The target is the epsilon subunit of F0F1 ATP synthase from an Omnitrophica bacterium, part of the enzyme's central stalk.

Target sequence: MEPFYELKVLTPKGAVYAGQVIHALVPAEDGFIGVLANHAPYVSSSSGGRFEVRERNDHLIKFRAGAGFFEVANNQATFFTQTWEPL

The site is a patch of strands and neighbouring loops, addressed by a helical minibinder of 78 residues.

Starting binder: SKELAEIFGKKGGKGSLFEQLKSEEIKDKILSSFKDEKKKKLAKELIELNKKGKEDEIISLLADNEDFRKELVEVLNQ

Computed backbone of the complex, before any changes:
């Protein structure tokens, strides 16, 4: 079984995504980063942009994210943002 | 990330930032790290919002204040 982590996306209006993912492409401060399971503790500012997730069922989903803040540790990731739109 | 990893590992349900902001050590680090007066006020506001459980306002504050958010990330990564 491919390793996975929990990803949540929170806006001021509440949670807009929650899922078990094997990879995410995250618009971090200095560019896009790929986040796999068992990623070291990490926090980054985000100016927003494309945000992609590959879920455990291998489904690829693409979003446009607003500015915010990304954090991951212990296979738990959260992205805080103002906007979150499917592409 | 020794201290950040420990705080992250103890928290379920809420994001690790909100839990970090409850730590007296982290609050003191944040309050003493900003030189700019506007950023000092934002740091105080961030801590007060977290005491009040105003997570929606924290998200908005961070999104609306790019320079503060970037510098906060640097402080948290120390």

The strands present the target's L10, V43, S45, F69, E71 and F80, while the loops contribute P12, E29, T81 and Q82. The binder meets them with its first two and last two helices. All structures and binding changes here are computed predictions, not experimental observations. Each round mutates the incumbent, the best design so far.

In the first round, F8H/D56Q is predicted to be a weaker binder than the starting design. The binder's F8 lies against target E71, V72 and A73, whereas histidine finds no lasting contact, and binder S16 loses its hydrogen bonds to E71. Q56 still meets target P12, so position 8 is the likelier culprit.

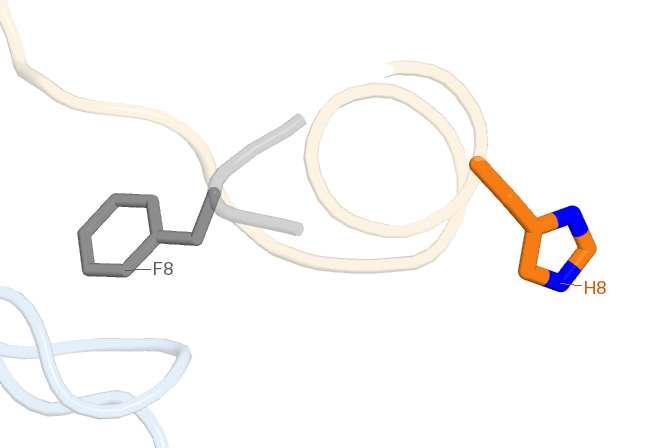
F8H, with the old binder overlaid on the new pose and no target residue near enough to draw; close-ups show old side chains gray, new ones orange and target residues blue. Each close-up shows one of several predicted models, with close polar atoms joined by dashes; the description keeps to bonds found in a majority of the models.

If you make F18L/D56I, predicted binding goes down sharply. The parent residues rest on target F80 and P12, respectively, but the variant cannot be placed reliably. Losing an aromatic partner for F80 is one possible cause.

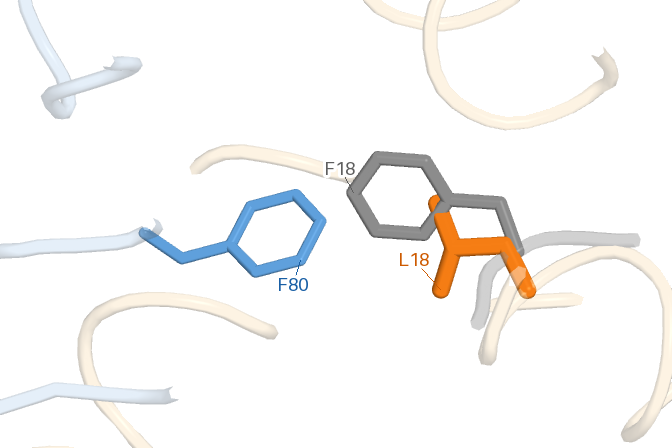
F18L beside target F80.

For G13E/R69D, the computed verdict is a severely impaired binder, again without a dependable pose. Binder G13 only grazes target K8, but R69 hydrogen-bonds to target S45 and the backbone of S46 and G68. Aspartate is short and cannot donate those bonds, which probably matters.

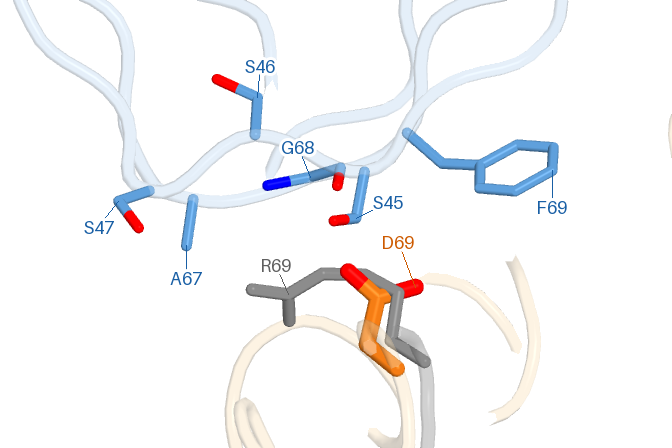
R69D with target S45, S46, S47, A67, G68 and F69.

With F8E/I59L engineered in, the target is expected to find the binder a much looser partner. Glutamate replaces the ring lying on target E71 with a like charge, and leucine reshapes a side chain nestled among target L10, T11, P12, F80 and T81. The pose is too uncertain to apportion blame.

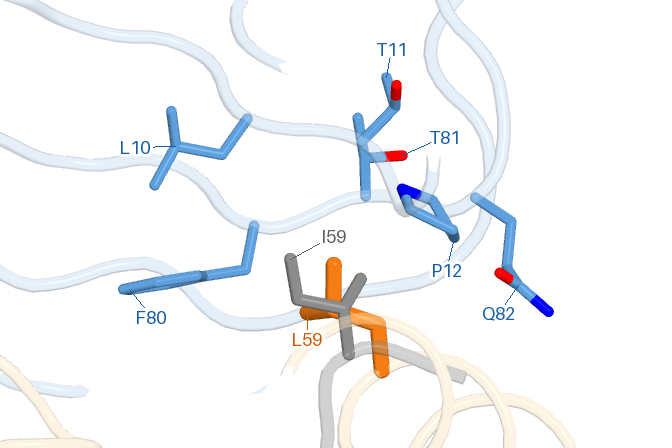
I59L among target L10, T11, P12, F80, T81 and Q82.

F8Y/D56I appears to compromise binding in the model. Tyrosine keeps the ring that covers target E71 to A73 but adds a hydroxyl, while isoleucine removes the charge beside target P12. No trustworthy complex emerges to show which matters.

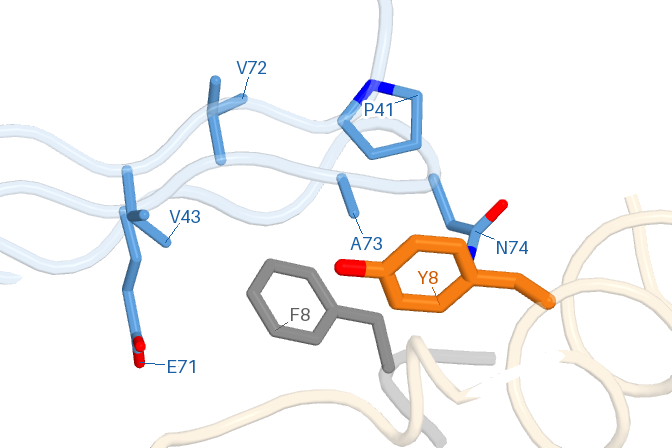
F8Y overlaid on the earlier pose, with target P41, V43 and E71 to N74.

D64R/K70Y is predicted to be a far weaker binder, with no settled placement. Binder D64 merely brushes target Q82, while K70 forms a salt bridge with target E29. Tyrosine cannot preserve that pairing, though the new arginine may also contribute.

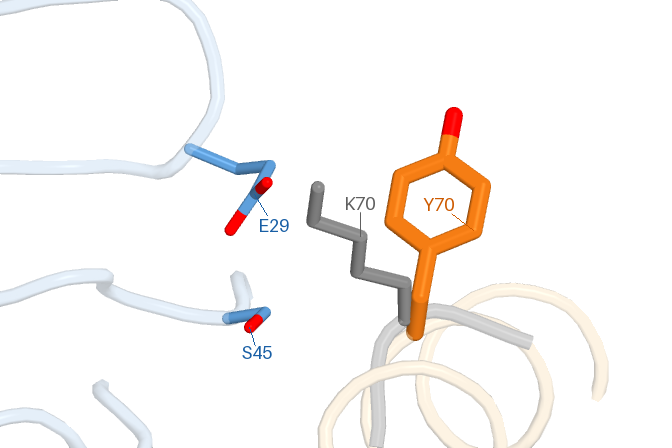
K70Y near target E29 and S45.

Make F18R/R69A, and modelled binding drops steeply. One mutation puts a charge where the binder meets the ring of target F80; the other removes the hydrogen-bond donors serving target S45, S46 and G68. Either could be costly, and the pose is unresolved.

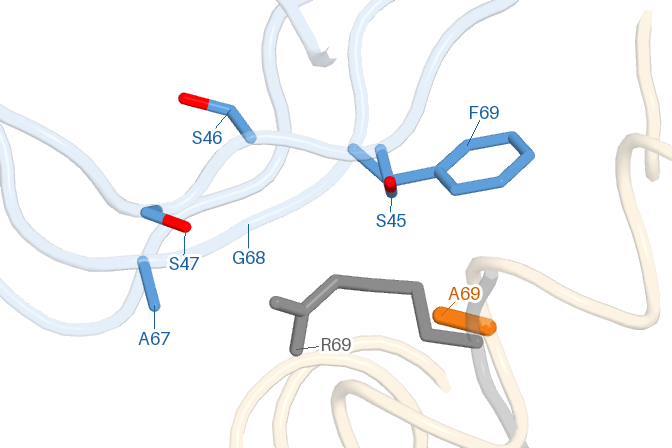
R69A with target S45 to S47 and A67 to F69.

The computed verdict on D64N/V73A is a greatly improved binder. N64 only skims target Q82, as the aspartate did. A73 keeps valine's contacts with target V43, S44 and F69 but gives up S45. Meanwhile binder L62 and L72 reach target F69, and K70 reaches S45. The smaller side chain may let the helices settle closer, although removing the charge at 64 could also help. Both mutations pass into the new incumbent.

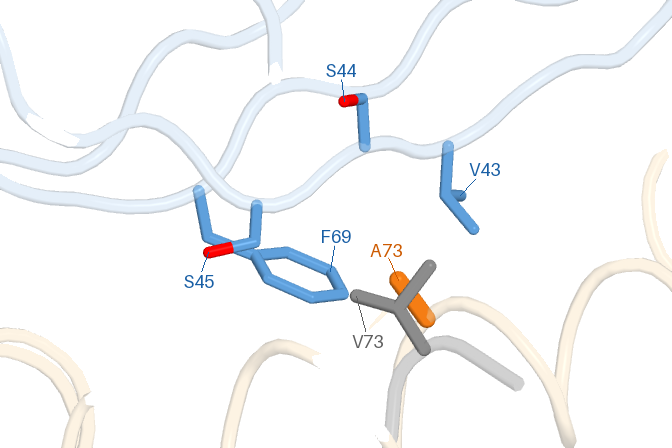
V73A against target V43, S44, S45 and F69.

Given K29F/A63V, the target is expected to find a looser partner than this incumbent. Binder position 29 makes no sustained target contact as either residue. V63 adds target T81 to alanine's contact with Q82, while binder L17 comes off target F69. These shifts do not clearly explain the decline.

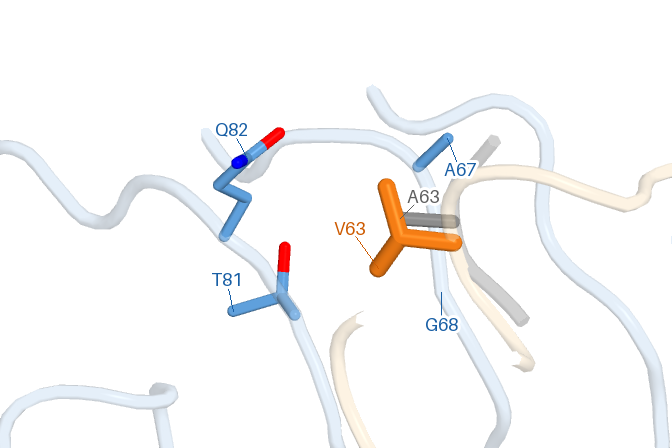
A63V with target A67, G68, T81 and Q82.

L62T/N77L appears to compromise predicted binding badly. Small, polar threonine loses the binder's L62 contact with target F69. L77 still touches target V43 but cannot make asparagine's hydrogen bond to its backbone. Binder L17 and K70 also leave target F69 and S45, respectively, and binder E66 ends up near the like charge of target E29. The damage seems spread across packing and polar contacts.

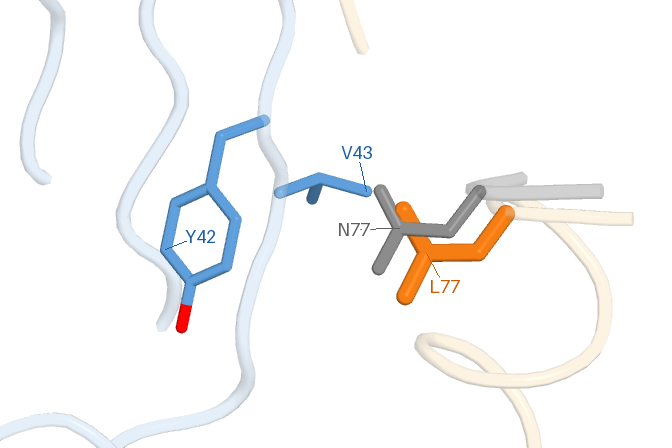
N77L beside target Y42 and V43.

As a variant of the incumbent, L4S/R69I is a much weaker binder by prediction. Serine gives up a glancing contact with target P41. Isoleucine lies against target S45, G68 and F69 but makes none of arginine's hydrogen bonds, and binder I59, L62 and K70 each shed a contact. A new hydrogen bond from binder N64 to target Q82 and packing of binder E66 on target A67 apparently cannot compensate. Filling arginine's space seems insufficient without its donors.

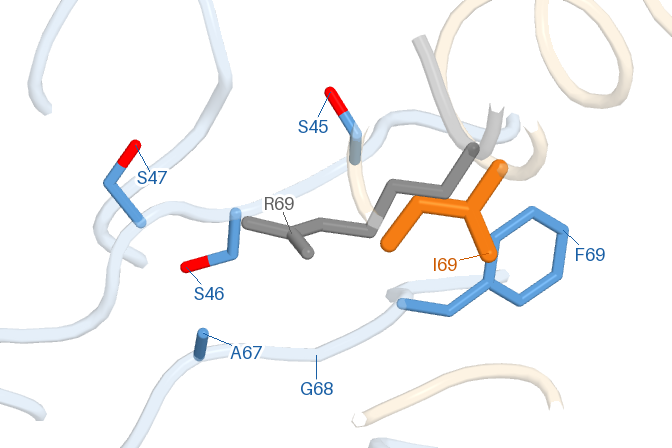
R69I with target S45 to S47 and A67 to F69.

If you introduce S1D/A63R, computed binding falls a long way, and the pose becomes unreliable. The binder's first residue has no regular target contact, whereas A63 sits against target Q82. A long, charged side chain may not fit there.

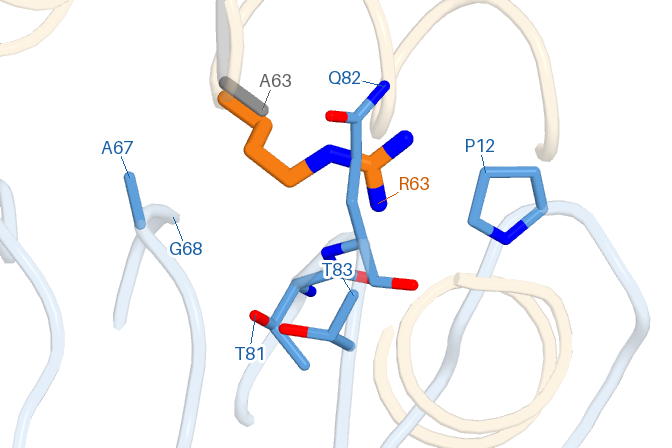
A63R overlaid on the earlier pose, with target P12, A67, G68 and T81 to T83.

For L17N/A63E, the predicted verdict is a heavily impaired binder with no credible pose. Binder L17 lies on target F69 and F80, a greasy setting that should suit asparagine poorly. Glutamate again brings length and charge up against target Q82, so both mutations are suspects.

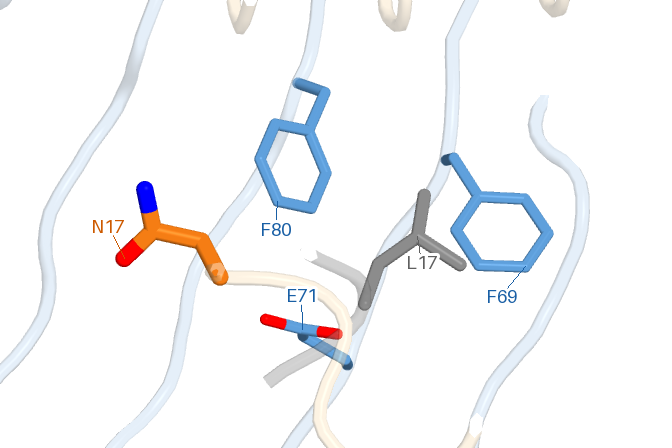
L17N overlaid on the earlier pose, with target F69, E71 and F80.

With L4I/G12T, the target is expected to find an essentially unchanged partner. I4 loses leucine's faint touch on target P41, and T12 gains an equally faint one on target K8, where glycine had none. Both positions seem peripheral, and the incumbent stays.

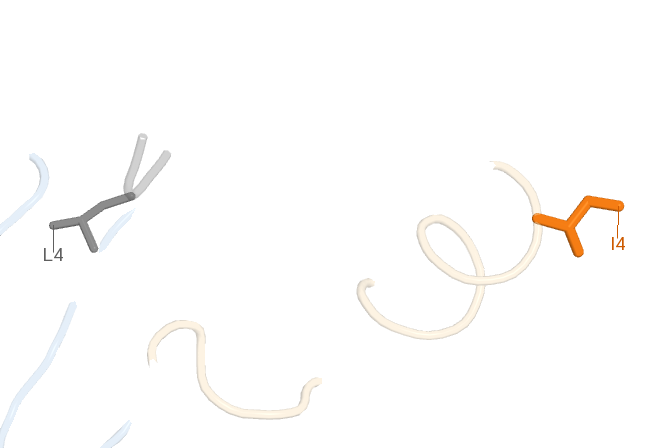
L4I, with the old binder overlaid on the new pose and no target residue near enough to draw.

I59R/S60H appears to undercut modelled binding severely. Arginine brings a charge into the largely nonpolar site that binder I59 fills beside target L10, P12 and F80. Histidine enlarges a serine that just reaches target P12 and Q82. Poor fit is plausible, but the variant's placement is too doubtful to confirm it.

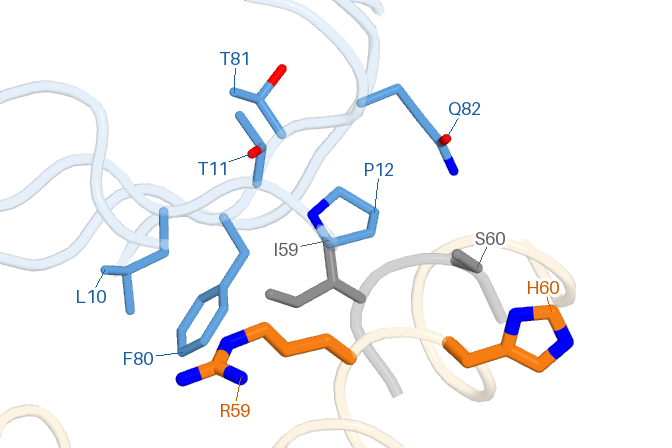
I59R/S60H with target L10, T11, P12, F80, T81 and Q82.

L46M/A63V is predicted to be a stronger binder than the incumbent. Neither leucine nor methionine at binder position 46 holds a target contact. V63 again spans target T81 and Q82, while binder L17 leaves target F69 and I59 leaves T81. Since A63V lost ground alongside K29F, the accompanying mutation seems to matter, in a way the contacts do not reveal. Both mutations are kept.

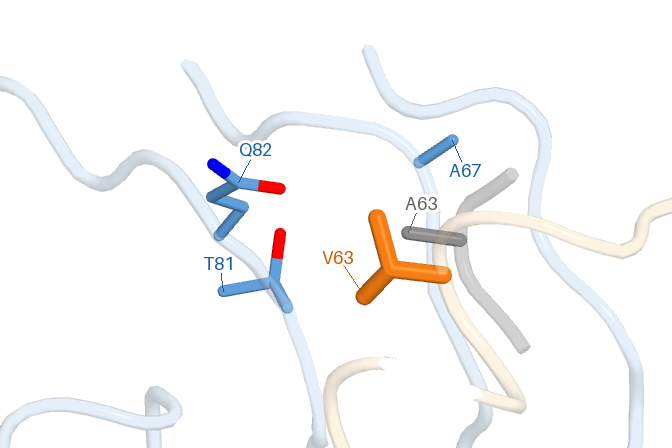
A63V with target A67, T81 and Q82.

This design is the best overall, carrying L46M/A63V/D64N/V73A. It is predicted to bind far better than the start, with a confidently modelled interface.

Final binder: SKELAEIFGKKGGKGSLFEQLKSEEIKDKILSSFKDEKKKKLAKEMIELNKKGKEDEIISLLVNNEDFRKELAEVLNQ

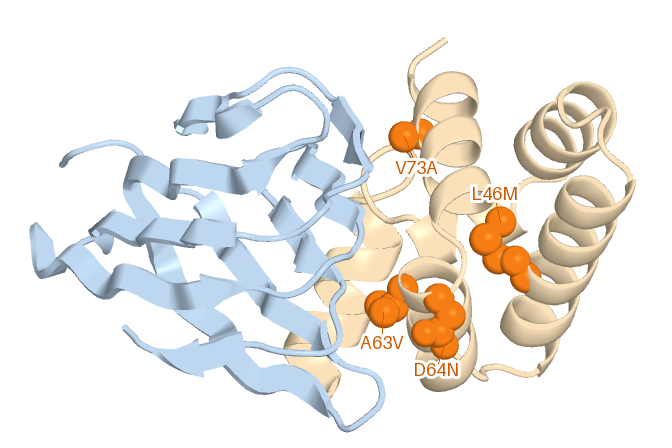
The final complex, with the target pale blue, the binder pale orange and the mutated side chains as orange spheres.

The predictions favor a nonpolar centre with well-placed polar groups around it, though paired mutations make each assignment an inference. On the binder, keep L17, F18 and I59 over target F80, with I59 also covering L10 to P12, and L62 and L72 on target F69. The preferred design has a small alanine at 73 against target V43, S44 and F69, and valine at 63, where alanine also serves.

For polar contacts, the predictions favor binder R69 bonding to target S45 and the S46 and G68 backbone, N77 bonding to the V43 backbone, and K70 beside E29, with neutral asparagine at 64. Binder F8 is safest left alone, although it is not among the final contacts. Avoid polar or charged replacements in the nonpolar centre, long charged side chains at binder position 63, and changes that strip the hydrogen-bond donors from positions 69 and 77.